A methionine on a helix of the bacterial large ribosomal subunit protein bL17 offers a binder both a nonpolar side chain and a backbone hydrogen bond. The site around it on this target takes in helices, a strand and a loop, and the binder is a nanobody (VHH) with the recognition loops CDR1, CDR2 and CDR3.

Target sequence: MKKLNVNAAHRLSMMRGMAESIIMTEKIETTVAKAKFLRGFVEKIITTAKASGIHPRRQAARHIKSREAMAKLFKELGPRYKDRPGGYTRIIRLGSRQGDGAQICRIELVK

Starting binder sequence: DVQLQASGGGSVQAGGSLRLSCVASQNLSDFNLMGWYRQVPGSQRERVALISQGSKNYAGSVEGRFTISRDNAKNSIYLQMNNLKPEDSAVYYCRALLDSYYWGQGTQVTVSS

Structure prediction before any mutation:
Amino acid sequence: MKKLNVNAAHRLSMMRGMAESIIMTEKIETTVAKAKFLRGFVEKIITTAKASGIHPRRQAARHIKSREAMAKLFKELGPRYKDRPGGYTRIIRLGSRQGDGAQICRIELVK
Amino acid sequence: DVQLQASGGGSVQAGGSLRLSCVASQNLSDFNLMGWYRQVPGSQRERVALISQGSKNYAGSVEGRFTISRDNAKNSIYLQMNNLKPEDSAVYYCRALLDSYYWGQGTQVTVSS
Repeated sequence: MKKLNVNAAHRLSMMRGMAESIIMTEKIETTVAKAKFLRGFVEKIITTAKASGIHPRRQAARHIKSREAMAKLFKELGPRYKDRPGGYTRIIRLGSRQGDGAQICRIELVK
Repeated sequence: DVQLQASGGGSVQAGGSLRLSCVASQNLSDFNLMGWYRQVPGSQRERVALISQGSKNYAGSVEGRFTISRDNAKNSIYLQMNNLKPEDSAVYYCRALLDSYYWGQGTQVTVSS
């Protein structure tokens, strides 16, 4: 029986979806644990979008699926942060979620 | 197998209102991004409104007139469309992002002058 690495693939798929969500809506709410990993993931994608040419676009396309999100990434977000060396996101604590008590935050793009 | 079922389209006179519904086959908390797109014959689908966990986004042509919302208990998102104009006439589709993008069937909105 072939064992697939379903949990790692699922986590990568989740991170890609959340990154696309941030690109399109510029902020999302999630757990603090997820936001910490997501920050590095999405900021690396934005850094890639600051460069020109086919190679940065191919690199970003490994993670960002829609044409709309790719267009925003390269035409708006890359230029927005061109002069910023990093730190394109911030995490704002929102307290505990009712039910399971998970620590919730908003991760958003810096203006 | 993500399934999305859109409904609530119809015909209305300019200035009128309609509410579209999209029911998902699973919990809305599973989707990173959901939204409404519309298409007129001969054009590509265009974004109307998006909803993420905690944020919303609107196309400029509908901002102030349309409102996207979610009801997790009903596994549904909605598009409240007010002050409708003939240029809002289109087939409206809901879309959700999980591991890939999934589309619902279209629902026709027709706004007569």

All structures and binding effects described here are computed predictions rather than measurements. Numbering is sequential along each chain and follows no antibody scheme. Each mutant is made from the current lead, initially the starting binder, and is carried forward only if predicted to improve on it.

## p.Gly54Phe

Q: Is binding better after p.Gly54Phe, or not?

A: Not. It is predicted to be far worse. Gly54 in CDR2 only grazes target Glu29, and with phenylalanine the binder has no reliable placement on the target. The contacts do not explain the loss, though the loop may need glycine's small size or flexibility.

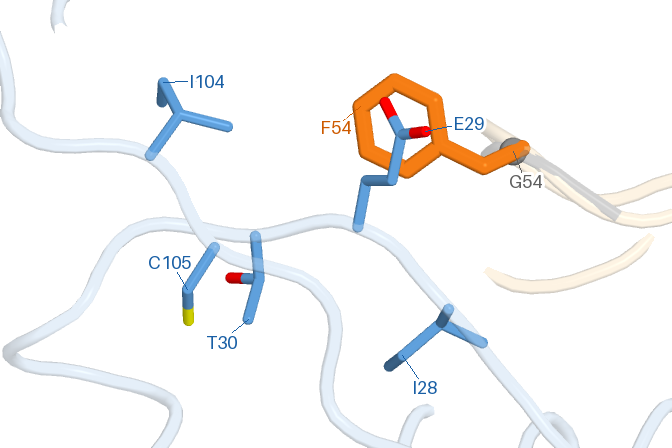
The p.Gly54Phe mutant is laid onto the current lead's pose, with the old residue gray, the new one orange and target residues, including Ile28, Glu29 and Thr30, blue. Throughout, dashed lines are the polar contacts of just the one model drawn; the description keeps to bonds found in a majority of the models.

## p.Leu33Gln

Q: Suppose p.Leu33Gln is introduced into the binder. What happens to its binding?

A: It is expected to weaken. Leu33 in CDR1 rests against target Ser21 and Met24, whereas glutamine keeps only the Ser21 contact, and the hydrogen bonds of CDR2 rearrange. A polar amide is probably a poorer neighbor for methionine than leucine is.

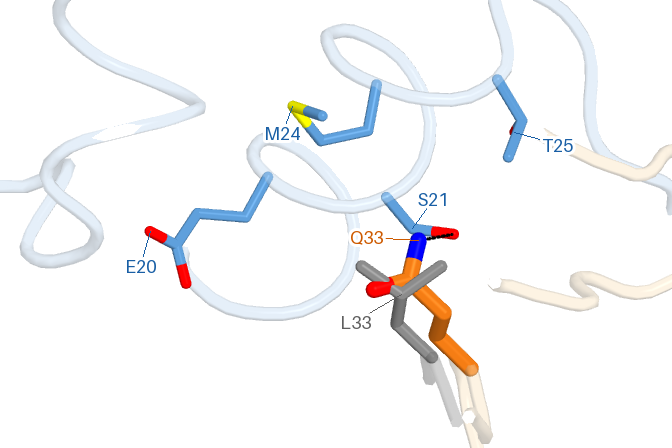
The p.Leu33Gln replacement appears with target Glu20, Ser21, Met24 and Thr25.

## p.Asn57Ser

Q: Is it true, as my colleague thinks, that the p.Asn57Ser mutant binds more poorly than the current lead?

A: Yes, the predicted loss is large. Asn57 in CDR2 hydrogen-bonds to the backbone of target Met24, while serine, probably too short to reach, holds no lasting contact. The binder shifts, and its Ser55 and Leu97 also lose contacts, although its Leu50 gains one with target Thr25.

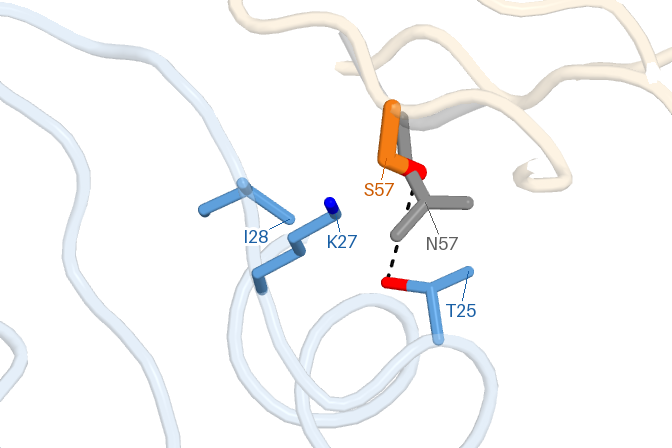
For p.Asn57Ser, the old binder is laid onto the new pose beside target Thr25, Lys27 and Ile28.

## p.Ser55Arg

Q: Does p.Ser55Arg make binding better, or not?

A: Not. Modelled binding is much worse. Ser55 in CDR2 hydrogen-bonds to the backbone of target Thr25 and lies against target Lys27. Arginine yields no convincing complex, perhaps because it brings bulk and positive charge next to that lysine.

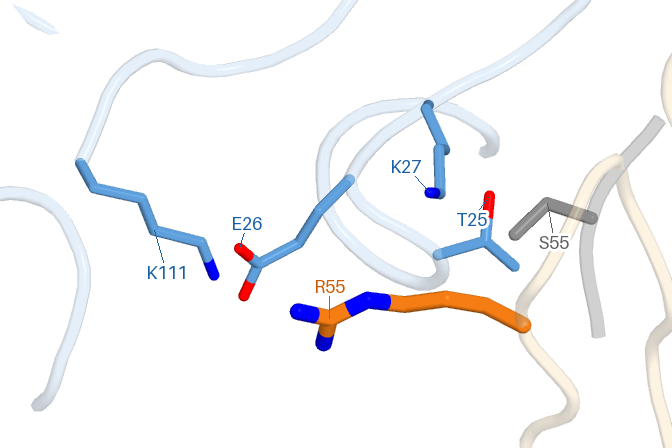
The p.Ser55Arg replacement is shown with target Thr25, Glu26, Lys27 and Lys111.

## p.Tyr101Arg

Q: Suppose the binder carries p.Tyr101Arg. How does its binding respond?

A: It is predicted to weaken sharply. Tyr101 in CDR3 hydrogen-bonds to target Glu20 and presses against both that residue and target Ser66. Arginine could in principle pair with the glutamate, yet the mutant cannot be placed with confidence, which suggests that opposite charge is no substitute for tyrosine's fit.

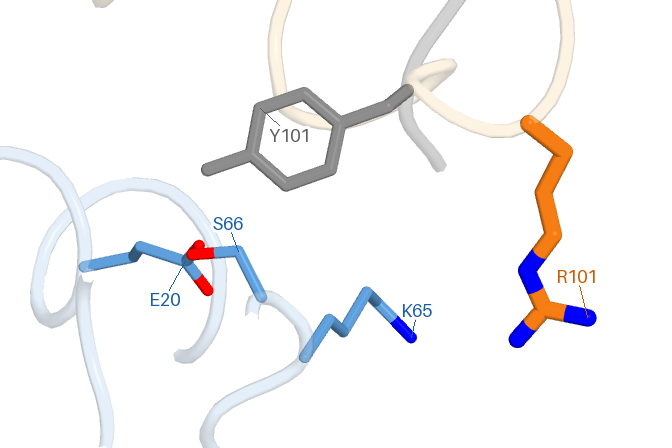
The p.Tyr101Arg mutant is overlaid on the current lead's pose near target Glu20, Lys65 and Ser66.

## p.Tyr101Thr

Q: My colleague thinks the p.Tyr101Thr mutant binds more poorly than the current lead. Is that so?

A: Yes, far more poorly in the prediction, and no dependable binding arrangement emerges. Threonine keeps a hydroxyl but holds it close to the backbone, presumably too far from target Glu20, and it has no ring to cover target Ser66.

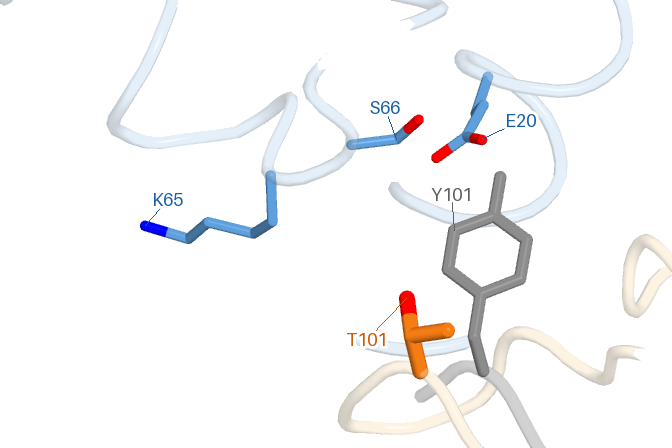
The p.Tyr101Thr replacement appears with target Glu20, Lys65 and Ser66.

## p.Ser55Gln

Q: Is binding better after p.Ser55Gln, or not?

A: Not. It is computed to be far worse. Glutamine touches target Thr25 and Lys27 but lacks serine's hydrogen bond to the Thr25 backbone. Binder Ser52 also loses its packing against Thr25 and its bond to the Lys27 backbone, so the longer side chain seems to disturb a close fit.

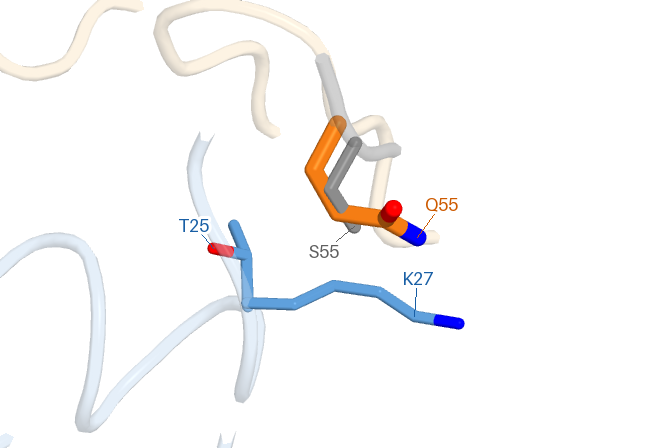
The p.Ser55Gln replacement is drawn beside target Thr25 and Lys27.

## p.Gln53Arg

Q: Suppose p.Gln53Arg is introduced. What becomes of binding?

A: It is expected to weaken greatly. Gln53 in CDR2 pairs backbone to backbone with target Glu29. Arginine keeps that hydrogen bond and adds packing, but no salt bridge. Elsewhere, binder Asn32 lets go of target Met18 and CDR2 changes its bonds to the target backbone, which may outweigh the local gain.

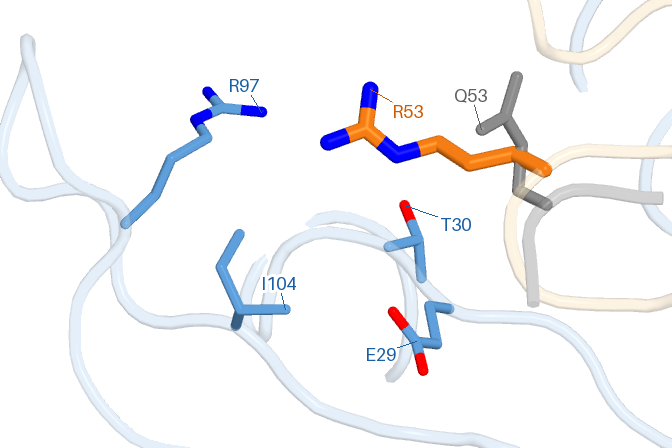
The p.Gln53Arg replacement is shown with target Glu29, Thr30, Arg97 and Ile104.

## p.Tyr101Phe

Q: Is it true, as my colleague suspects, that p.Tyr101Phe weakens binding relative to the current lead?

A: Yes, the predicted drop is large, and the binder's position becomes uncertain. Phenylalanine retains the ring and lacks only the hydroxyl, which points to the hydrogen bond with target Glu20 as a major part of tyrosine's contribution.

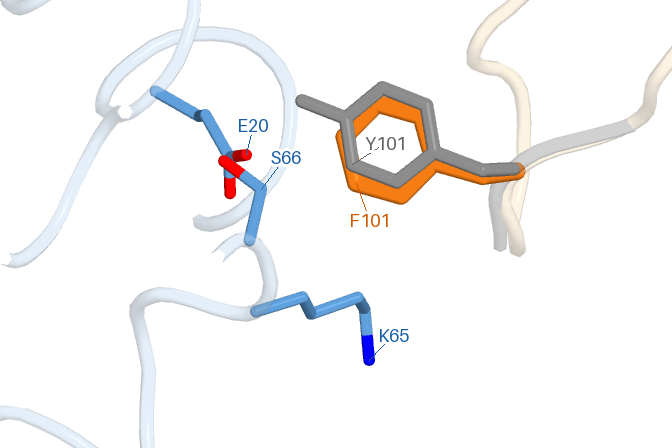
The p.Tyr101Phe mutant is laid onto the current lead's pose beside target Glu20, Lys65 and Ser66.

## p.Ser100Glu

Q: Does binding improve with p.Ser100Glu, or not?

A: Not. It is predicted to be much worse. Ser100 in CDR3 merely brushes target Lys65. Glutamate offers that lysine an opposite charge, but the mutant finds no well-defined seat on the target, and the contacts leave the reason open.

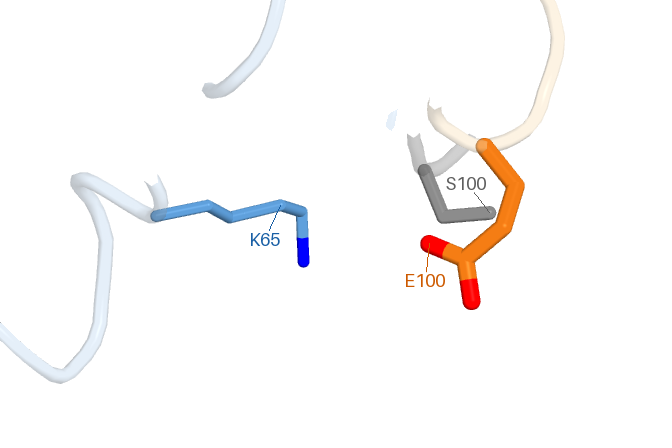
The p.Ser100Glu mutant is overlaid on the current lead's pose near target Lys65.

## p.Ser52Asn

Q: Suppose the binder carries p.Ser52Asn. What happens to its binding?

A: It is predicted to improve, and this mutant becomes the current lead. Ser52 in CDR2 lies against target Thr25 and hydrogen-bonds to it and to the backbone of target Lys27. Asparagine keeps all this, adding a bond to target Ser21 and packing against target Ile28. Binder Ser55 meanwhile trades its bond with the Thr25 backbone for bonds to the Thr25 side chain and Lys27 backbone. The slightly longer amide, both donor and acceptor, appears well suited to bridging helix and strand.

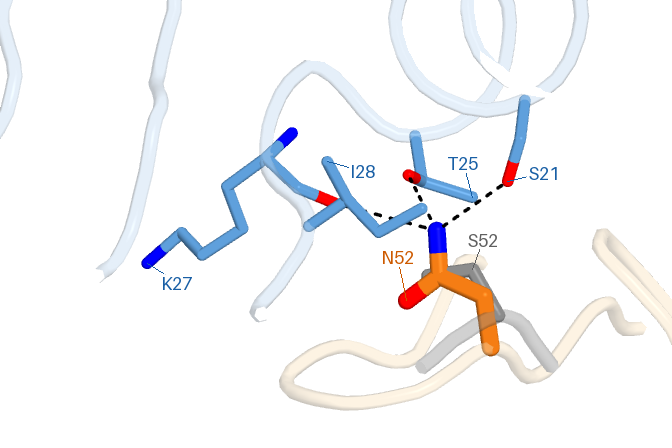
The p.Ser52Asn replacement appears with target Ser21, Thr25, Lys27 and Ile28.

## p.Ser55Gln alongside binder Asn52

Q: My colleague expects p.Ser55Gln to weaken binding in the current lead, which now has Asn52. Do you agree?

A: Yes, the computed loss is again large. Binder Ser55 now hydrogen-bonds to target Thr25 and the backbone of target Lys27, and with glutamine no trustworthy complex is found. The position seems to need a small side chain in either background.

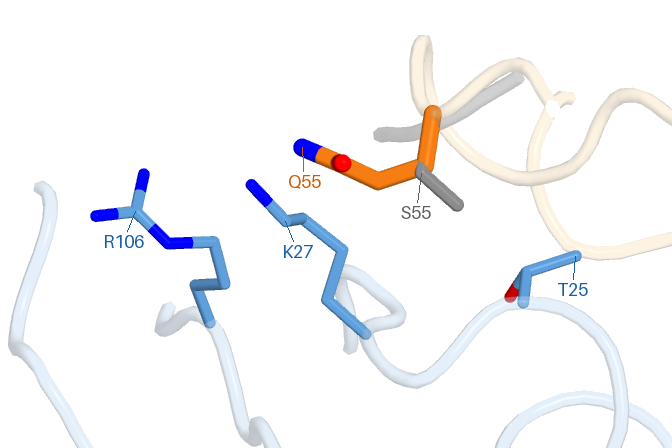
The p.Ser55Gln mutant is laid onto the current lead's pose beside target Thr25, Lys27 and Arg106.

## p.Asn32Phe

Q: Is binding better after p.Asn32Phe, or not?

A: Better, yes, by prediction, so the current lead now carries both Phe32 and Asn52. Asn32 in CDR1 sits against target Gly17 and Met18, with its backbone hydrogen-bonded to target Ser21. Phenylalanine preserves these contacts and also reaches target Met14. Its ring probably suits the nonpolar patch, where glycine leaves room beside the methionines.

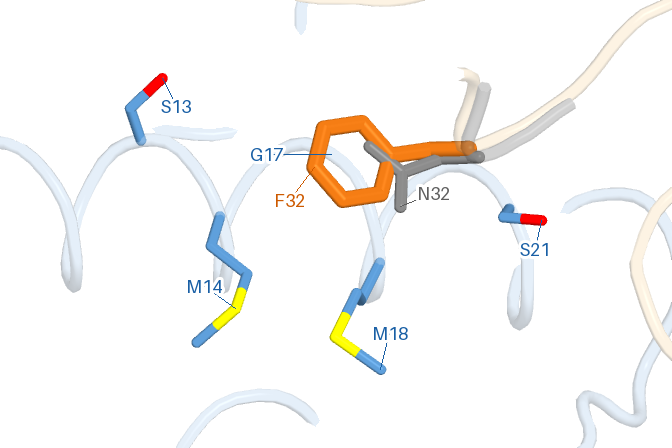
The p.Asn32Phe replacement is shown with target Met14, Gly17, Met18 and Ser21.

## p.Gly54Asp

Q: Suppose p.Gly54Asp is introduced. How does binding change?

A: It is expected to weaken. Binder Gly54 only skims target Lys27 and Glu29. Aspartate forms a salt bridge with target Arg106, but also presses its negative charge against Glu29. Binder Gln53 loses its backbone bond and packing with Glu29, and binder Asn52 loses target Ile28. Repulsion and lost pairing likely cost more than the salt bridge returns.

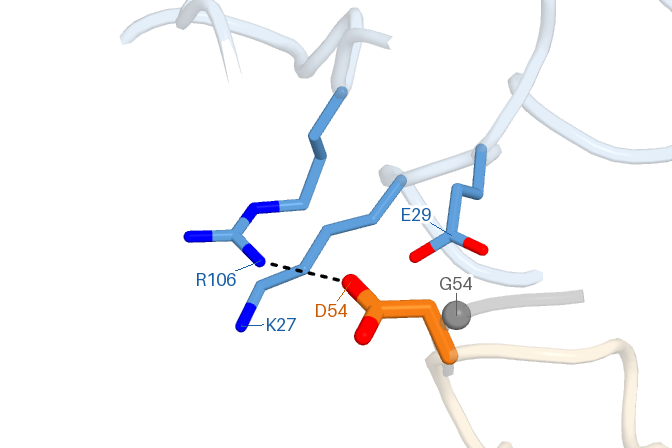
The p.Gly54Asp replacement is drawn with target Lys27, Glu29 and Arg106.

## p.Tyr101Val

Q: Is it true, as my colleague believes, that the p.Tyr101Val mutant binds more poorly than the current lead?

A: Yes, modelled binding is far poorer. The binder shifts, and tyrosine's contacts with target Glu20 and Ser66 give way to a faint touch on target Ser13 and Met14. Valine has neither ring nor hydroxyl, and the replacements tried here together suggest that the position needs a hydroxyl held at tyrosine's reach.

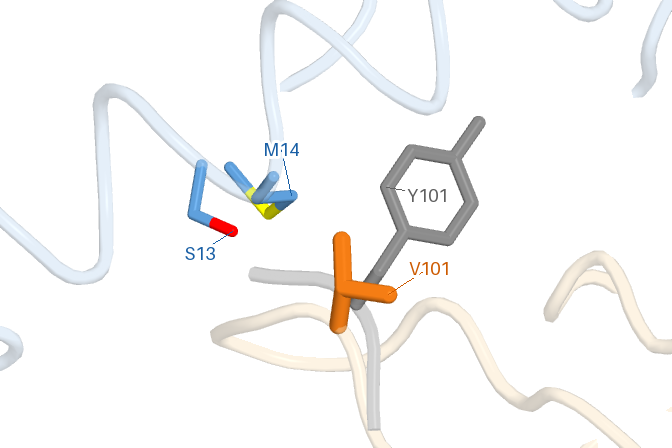
For p.Tyr101Val, the old binder is laid onto the new pose near target Ser13 and Met14.

## p.Ser29Leu

Q: Does p.Ser29Leu make binding better, or not?

A: Not better; predicted binding is about the same, and the current lead keeps serine. Neither residue at this CDR1 position holds a consistent contact with the target, so the added nonpolar surface presumably goes unused.

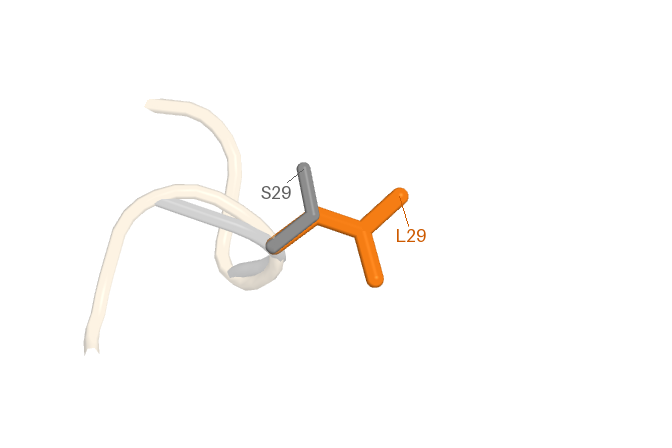
The p.Ser29Leu replacement has no target residue close enough to be drawn.

## p.Asp99Asn

Q: Suppose the binder carries p.Asp99Asn. What happens to its binding?

A: Little change is predicted, and aspartate stays. Both side chains at this CDR3 position make only glancing contact with target Lys65, so the negative charge appears to contribute little.

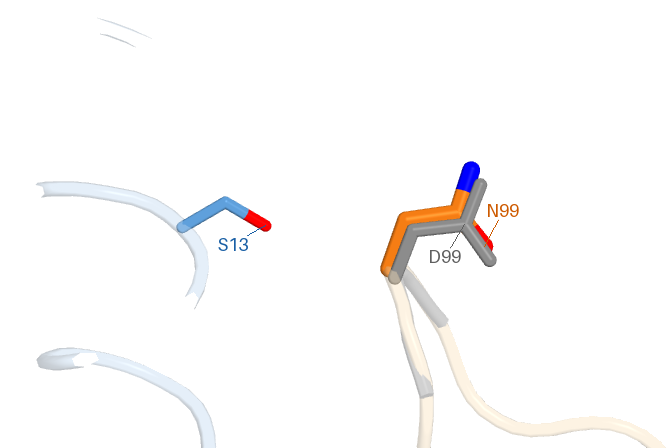
The p.Asp99Asn replacement appears with target Ser13.

## p.Leu28Ile

Q: My colleague thinks the p.Leu28Ile mutant binds more poorly than the current lead. What is your opinion?

A: Predicted binding is comparable, and leucine is retained. Neither isomer at this CDR1 position engages the target in a sustained way, which probably explains the tolerance.

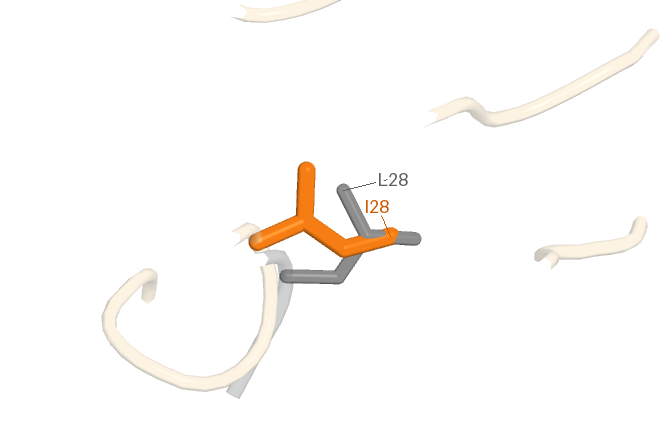
The p.Leu28Ile replacement is shown with no target residue near enough to draw.

## p.Leu33Arg

Q: Is binding better after p.Leu33Arg, or not?

A: Not. It is predicted to be far worse. Binder Leu33 nestles against target Ser21 and Met24, and arginine leaves the complex without a reliable geometry. As with glutamine, a polar side chain seems ill suited here, and burying a long, charged one probably costs more still.

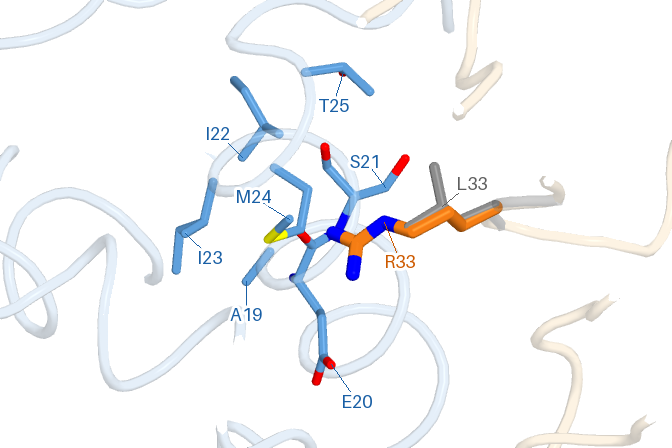
The p.Leu33Arg mutant is overlaid on the current lead's pose beside target residues Ala19 through Thr25.

## What this target asks of a binder

The best design overall carries p.Ser52Asn and p.Asn32Phe. It is predicted to bind far better than the starting binder, and its interface is modelled with confidence.

Final binder sequence: DVQLQASGGGSVQAGGSLRLSCVASQNLSDFFLMGWYRQVPGSQRERVALINQGSKNYAGSVEGRFTISRDNAKNSIYLQMNNLKPEDSAVYYCRALLDSYYWGQGTQVTVSS

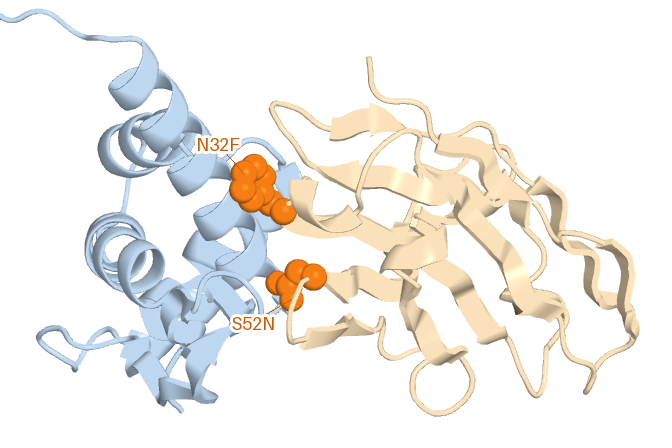
The whole final complex shows the target in pale blue, the binder in pale orange and the side chains changed by p.Asn32Phe and p.Ser52Asn as orange spheres.

Along the target's methionine-rich helix, the predictions favor nonpolar binder side chains: phenylalanine at position 32 over target Met14, Gly17 and Met18, and leucine at 33 against target Ser21 and Met24. At binder position 101 they favor tyrosine, whose hydroxyl reaches target Glu20. Binder Leu50 and Leu97 add packing on the helix, while framework Tyr37 and Arg47 form a hydrogen bond and a salt bridge, respectively, with target Glu68, though no mutant tests these positions.

Where the target's helix meets its strand, the predictions favor a compact, hydrogen-bonding CDR2: asparagine at 52 and 57, glutamine at 53 with its backbone paired to target Glu29, glycine at 54 and serine at 55.

They disfavor polar side chains at binder position 33, larger ones at 54 or 55, a shorter one at 57 and every tested replacement of Tyr101. They also disfavor new charges such as binder Arg53, Asp54 and Glu100, even where an opposite charge on the target lies nearby.